Interviewer: The target is a BFD-like [2Fe-2S]-binding domain-containing protein from Planctomycetota: MKPDDNLCLCFHVSRRKVEQFIRVEQPRRASELSQCFGAGTGCGWCRPFLQRLFDSSQPDSESLPEPERYQSDRQDYRQQQSGER

The starting nanobody, numbered sequentially rather than by an antibody scheme, is: QVQLQESGGGTVQPGGSLKLSCSAAPEIASSISYMGWFRQAPGQEREFVAGIRLRSGSTYYADSVKGRFTISRDNAMNAVYLQMNSVKAEDTAVYYCAALLNLTSTSDAGWLFYWGQGTQVTVSS

Folding the sequences together gives this model.
Amino acid sequence: MKPDDNLCLCFHVSRRKVEQFIRVEQPRRASELSQCFGAGTGCGWCRPFLQRLFDSSQPDSESLPEPERYQSDRQDYRQQQSGER
Amino acid sequence: QVQLQESGGGTVQPGGSLKLSCSAAPEIASSISYMGWFRQAPGQEREFVAGIRLRSGSTYYADSVKGRFTISRDNAMNAVYLQMNSVKAEDTAVYYCAALLNLTSTSDAGWLFYWGQGTQVTVSS
Repeated sequence: MKPDDNLCLCFHVSRRKVEQFIRVEQPRRASELSQCFGAGTGCGWCRPFLQRLFDSSQPDSESLPEPERYQSDRQDYRQQQSGER
Repeated sequence: QVQLQESGGGTVQPGGSLKLSCSAAPEIASSISYMGWFRQAPGQEREFVAGIRLRSGSTYYADSVKGRFTISRDNAMNAVYLQMNSVKAEDTAVYYCAALLNLTSTSDAGWLFYWGQGTQVTVSS
């Protein structure tokens, strides 16, 4: 996942915007990333990846899935959420 | 019991201006850490518009509104405003006020907005 690829697909929040928010705002917990353009407040798929960036000492070097795999896995996640409920 | 109340919606001509307001109920006002605006047009998903972190005053804008909309807050920290300038047809939507409270230890609670009921903005010539 490159810096301009979207990490939050519900609100189109790029990895770069999340990393910049972490660096500038120094959030106290991962859920404060919801204040970054609403990241993680939609379907919830991106929350584990937001947590990974929050926990990292070097978020820009974190290994995140490539966009095609990321989008495909999110689609499966959303189908399971609607089908299981 | 209304937790957030929007006002100021209406019809405006393209290129015009409109100011939206959102006030928070007193029982949550001291706990609010973030307030913002989202919008939803017919047939579209809800999208982020603007937000402000109340402790730092940092502001965030969707690229589609940057330079045209301004989010601000009052001194009492229990109301926020969205000044909409140079409005376009694509700005037509229901605008929702949203707030995050400085709750808590639980991971899920920190990801959930309190929402207003919405106010309609229509950009029409």

How does it sit?

Designer: Its CDR1 meets target Q35, CDR2 reaches target F21, E25 and E32, and the framework covers target F11 and F37. In CDR3, W111 lies against target A30, S31, L33, S34, G40, R47 and L50. All structures and binding effects here are computed, not measured.

Interviewer: Call the best design so far the reference. In CDR3, T104 makes a backbone hydrogen bond to target R29, while T106 has no steady partner. Would swapping in T104R with T106D improve our hit?

Designer: Yes, a predicted improvement, and it becomes the reference. R104 keeps the bond and D106 rests against target R29, where opposite charges may help.

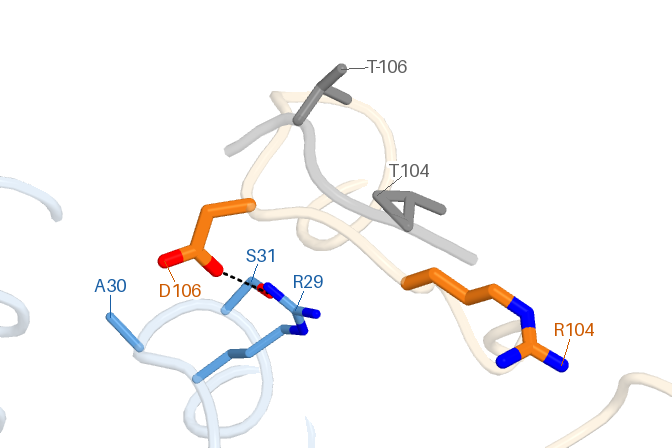
T104R and T106D beside target R29, A30 and S31, with old side chains gray, new ones orange and target residues blue. Only one of the repeated predictions is pictured each time, with dashes for its possible hydrogen bonds; the text follows the consensus of the predictions, so the two can differ.

Interviewer: CDR3's G110 bonds through its backbone to target S34, and F113 touches target G38 and T41. Are G110D and F113V likely to reinforce the interaction?

Designer: No, it is predicted to be undermined. D110 meets target S31, but V113 reaches only target T41. Valine may cover this surface too sparsely.

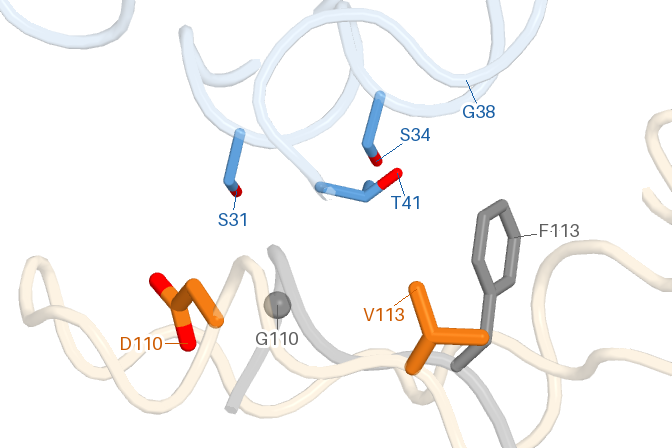
F113V and G110D with target S31, S34, G38 and T41.

Interviewer: CDR2's Y60 lies against target F21 and F37 and hydrogen-bonds to target E25, while W111 covers its broad patch. Tag Y60K with W111H: better, worse or tie?

Designer: Far worse, as modelled. No reliable pose emerges, perhaps because two large aromatic surfaces go at once.

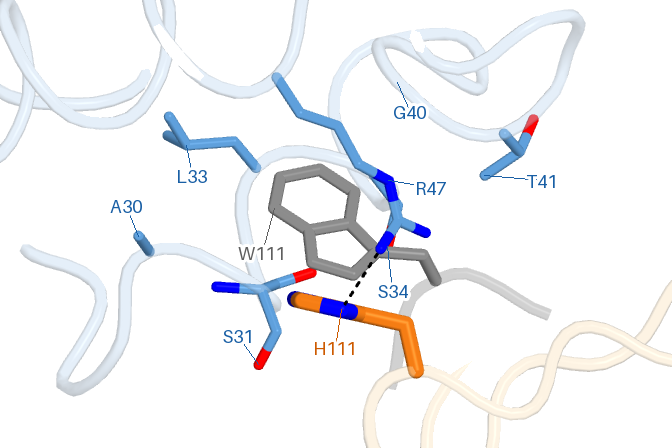
W111H amid target A30, L33, S34 and R47.

Interviewer: CDR1's Y34 rests on target Q35, and CDR3's S105 grazes target R29. Is binding enhanced by Y34I with S105G?

Designer: No, predicted binding is greatly diminished, and the placement is uncertain. The lost ring or a looser loop could be responsible.

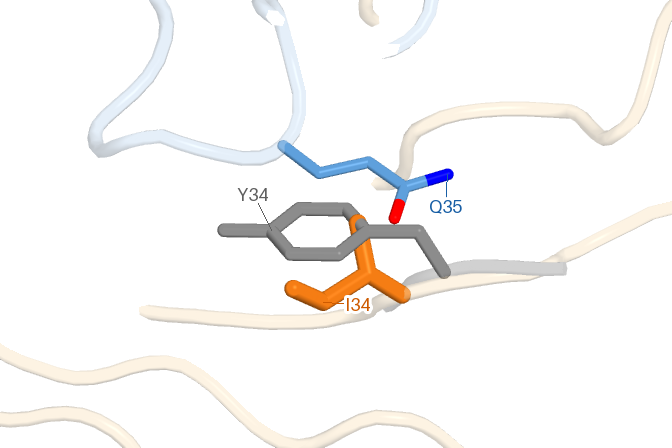
Y34I beside target Q35.

Interviewer: Take Y34 and G110 again, at target Q35 and S34. Would Y34F with G110N improve on the reference?

Designer: No, it's a lateral change in the predictions. F34 still meets target Q35, and N110 hydrogen-bonds to target S31. The tyrosine hydroxyl looks dispensable.

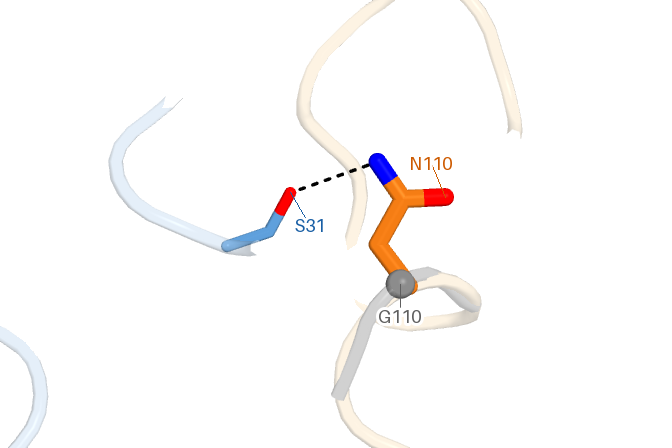
G110N beside target S31.

Interviewer: In CDR3, D106 touches target R29 and D108 brushes target R47. Should D106T with D108E reinforce the interaction?

Designer: No, it is expected to weaken. T106 leaves target R29, E108 gains nothing, and the backbone bonds of binder R104 and G110 disappear. D106 may help position the loop.

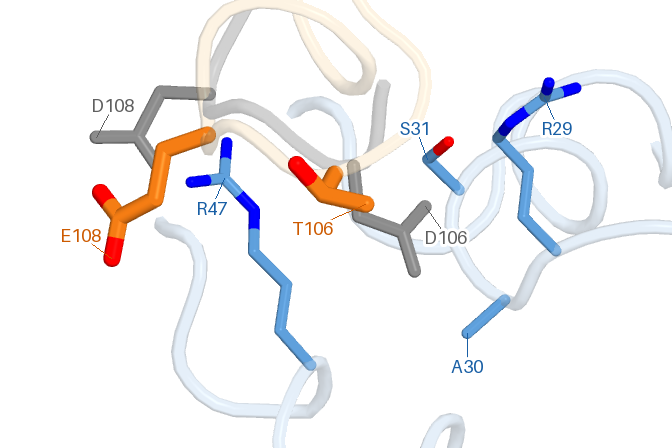
D106T and D108E with target R29, A30, S31 and R47.

Interviewer: Also in CDR3, N102 has no steady contact and L112 skims target R47. How would you tag N102D with L112K?

Designer: Better, by prediction, so both mutations join the reference. D102 forms salt bridges with target R28 and R29, while K112 has no lasting partner. Charge pairing is the likelier explanation.

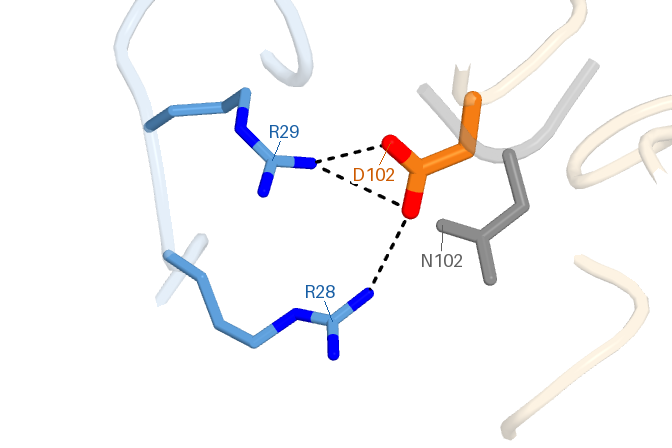
N102D beside target R28 and R29.

Interviewer: Y60 still covers target F21, E25 and F37, and W111 its patch. Do Y60I and W111M enhance binding?

Designer: No, computed binding falls sharply, with no trustworthy pose. Hydrophobicity alone apparently cannot replace this pair of rings.

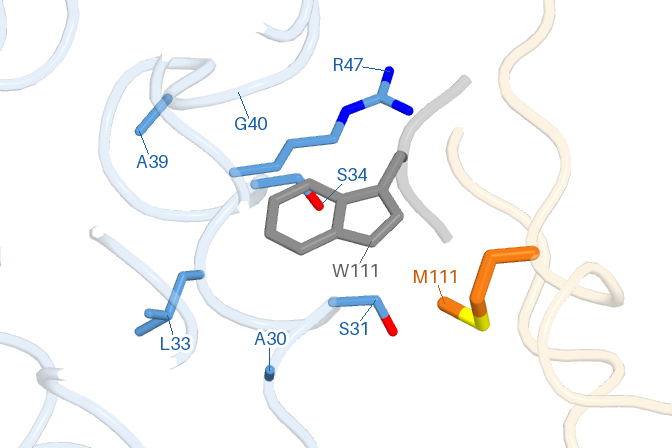
W111M laid onto the earlier design's pose, near target A30, L33, S34 and R47.

Interviewer: Now pair Y60I, at that same site, with D102Q, which replaces the partner of target R28 and R29. Would this mutant improve our hit?

Designer: No, a large predicted setback. I60 keeps target F21 and F37 but loses target E25, and Q102 only grazes target R28. Salt bridges gained elsewhere seemingly cannot offset these losses.

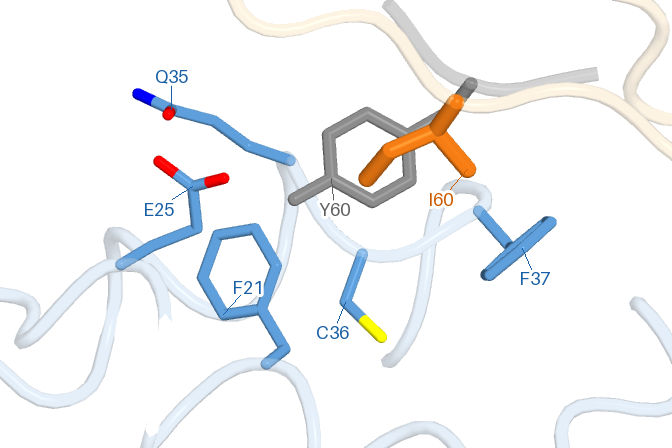
Y60I among target F21, E25 and F37.

Interviewer: CDR1's S33 hydrogen-bonds to target Q35, and F113 covers target G38 and T41. Is the interaction reinforced by S33M with F113N?

Designer: No, it is badly undermined in the model. M33 trades the bond for contact with target E32, and N113 retains only target T41. Either loss could matter, as could CDR3's lost contacts with target S34.

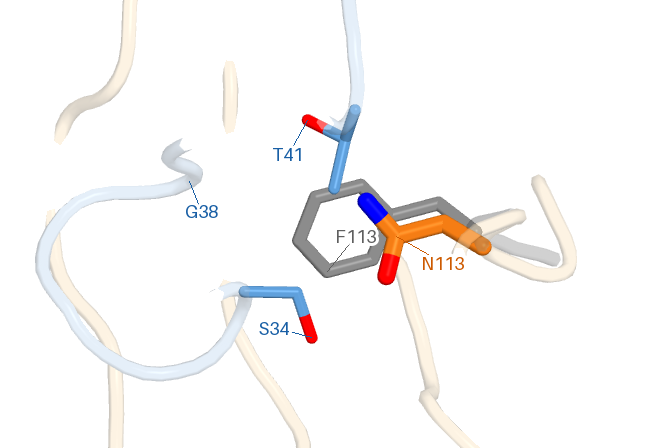
F113N with target S34, G38 and T41.

Interviewer: CDR2's R53 forms salt bridges with target E25 and E32, bonds to target Q35 and touches target F21. With W111 on its patch, is R53H plus W111L better, worse or a tie?

Designer: Far worse, by prediction, and without a dependable pose. Histidine lacks arginine's reach and steady charge, and leucine lacks tryptophan's breadth, so both are suspect.

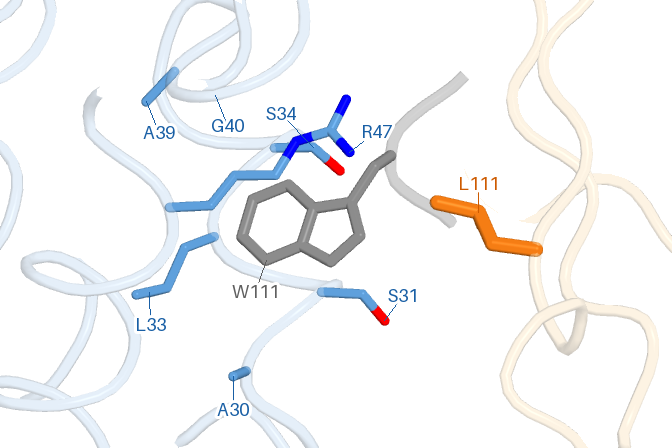
W111L laid onto the earlier design's pose, near target A30, L33, S34 and R47.

Interviewer: CDR2's R55 sits near the like-charged target R28, and R104 brushes target R29. Is binding enhanced by R55Y with R104E?

Designer: No, predicted binding is essentially unaltered. Y55 grazes target R28 and E104 finds no steady partner. Removing these positive charges seems to offer little.

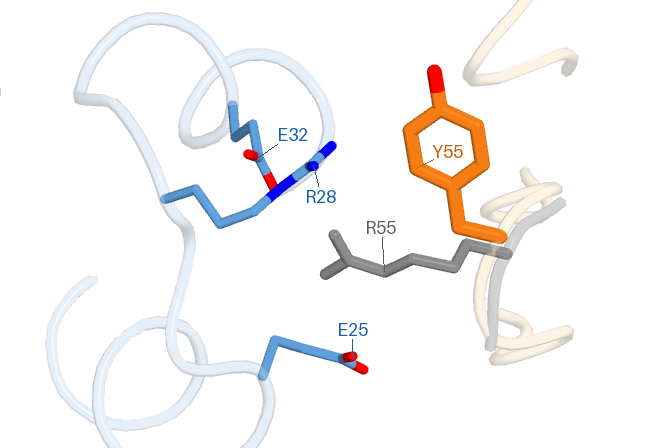
R55Y near target E25, R28 and E32.

Interviewer: S33 bonds to target Q35, and CDR3's S107 skims target S31. Would switching to S33A with S107W be an improvement?

Designer: No, a modelled setback. A33 hardly reaches target Q35, and W107 makes no stable contact. The missing hydrogen bond is a plausible cause.

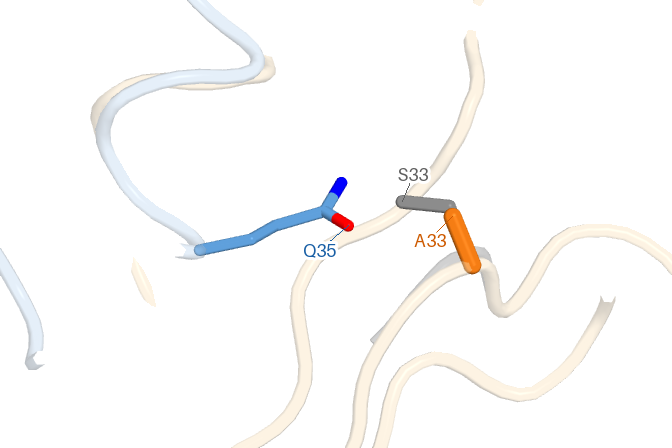
S33A beside target Q35.

Interviewer: Y34 leans on target Q35, with S107 at the edge of target S31. Are Y34N and S107N likely to reinforce things?

Designer: No, predicted binding is severely undermined. N34 still touches target Q35, N107 has no steady contact, and binder G110 loses its bond. The ring's bulk may matter, though contacts don't explain so large a drop.

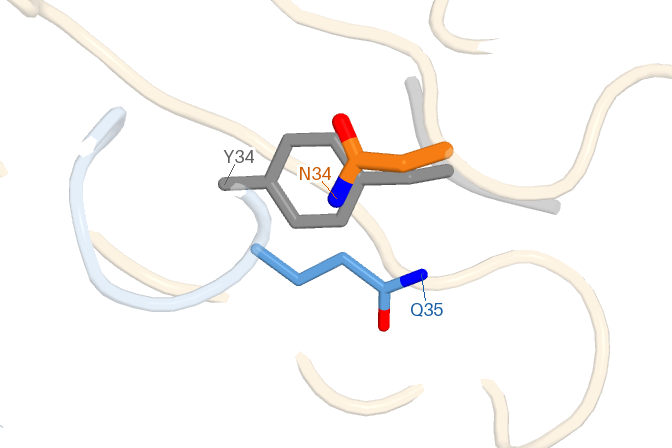
Y34N beside target Q35.

Interviewer: R53 engages target F21, E25, E32 and Q35, while S107 skims target S31. Your tag for R53K with S107Y?

Designer: Far worse, as computed. Y107 remains peripheral. K53 keeps the bridge to target E25 but loses target F21, E32 and the hydrogen bond to Q35. Arginine's branched head probably serves several partners as lysine cannot.

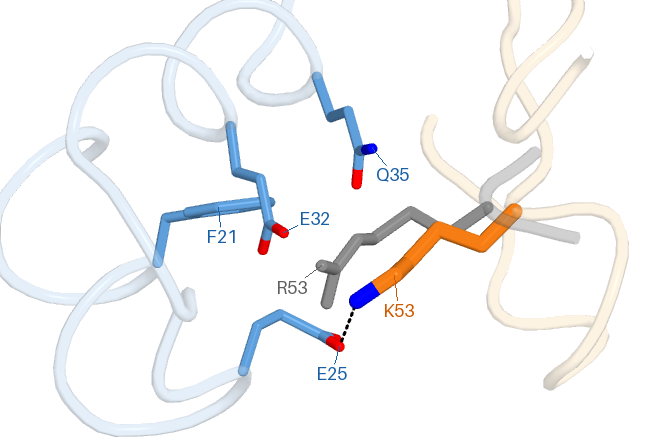
R53K among target F21, E25, E32 and Q35.

Interviewer: With Y34 on target Q35 and R55 near target R28, do Y34P and R55Y enhance binding?

Designer: No, it is predicted to be much diminished. Y55 bonds to target R28, but P34 leaves target Q35 and binder S33 loses its bond. Since R55Y is tolerated in another pairing, proline is the likelier culprit.

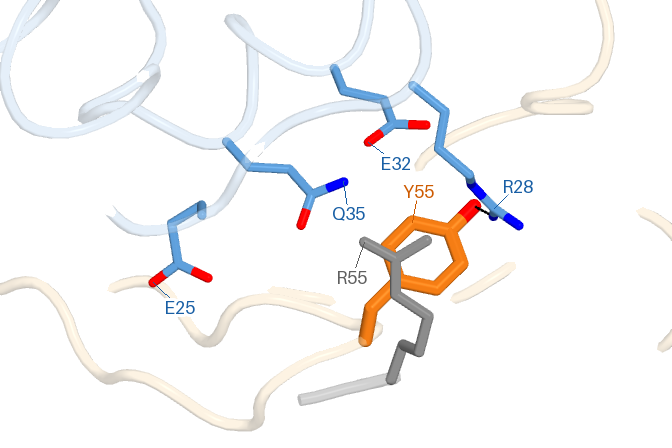
R55Y with target E25, R28, E32 and Q35.

Interviewer: Y60 bonds to target E25, and CDR3's L100 touches target S34. Would Y60F with L100F improve our hit?

Designer: No, a lateral move by prediction. F60 keeps its packing without the bond, and F100 spreads over target S31, E32, S34 and Q35. Gains and losses may cancel.

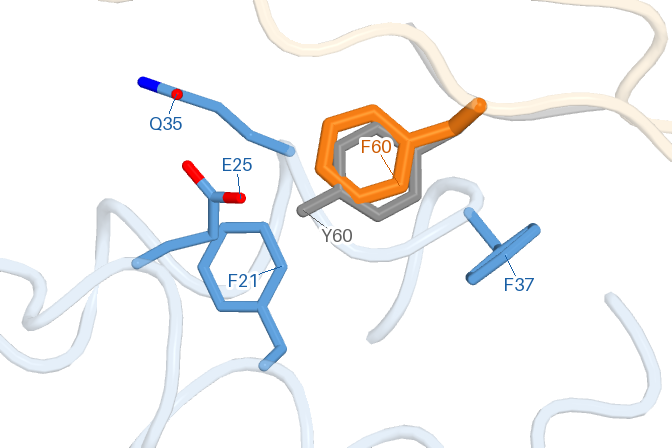
Y60F among target F21, E25, Q35 and F37.

Interviewer: CDR2's L54 has no steady contact, and L100 rests on target S34. Is the interaction likely to be reinforced by L54R with L100Q?

Designer: Yes, reinforced in the predictions, and both mutations are kept. Q100 hydrogen-bonds to target Q35 and the backbone of target S31, while R54 stays unengaged. An amide probably suits this polar spot, though neither mutation is tested alone.

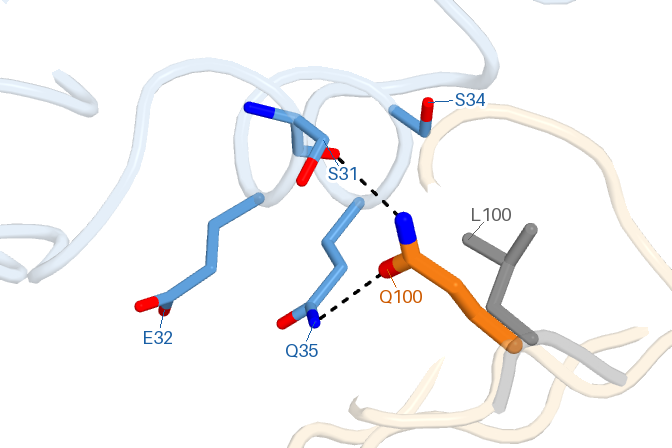
L100Q among target S31, E32, S34 and Q35.

Interviewer: Which design is best overall?

Designer: That mutant, carrying L54R, L100Q, N102D, T104R, T106D and L112K. It has a confidently modelled interface and is predicted to bind far better than the start: QVQLQESGGGTVQPGGSLKLSCSAAPEIASSISYMGWFRQAPGQEREFVAGIRRRSGSTYYADSVKGRFTISRDNAMNAVYLQMNSVKAEDTAVYYCAAQLDLRSDSDAGWKFYWGQGTQVTVSS

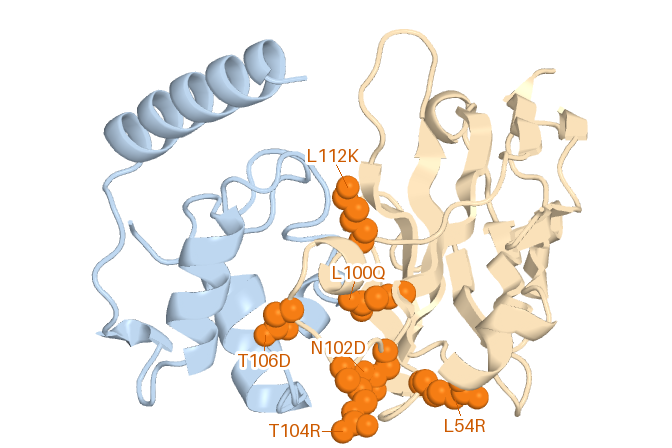
The final complex, with the target pale blue, the binder pale orange and side chains that differ from the start as orange spheres.

Interviewer: So what does this target want from a binder?

Designer: Paired mutations leave individual roles as inferences, but the predictions favor aromatic packing surrounded by matched polar groups. On the binder, that means tryptophan at 111, phenylalanine at 113, and tyrosine or phenylalanine at 34 and 60. They favor arginine at 53 for target E25 and E32, serine at 33 and glutamine at 100 for target Q35, and aspartates at 102 and 106 by the target's R28 and R29. They disfavor shrinking those rings, replacing binder R53 even with lysine, and giving up those aspartates or the hydrogen bond from binder S33.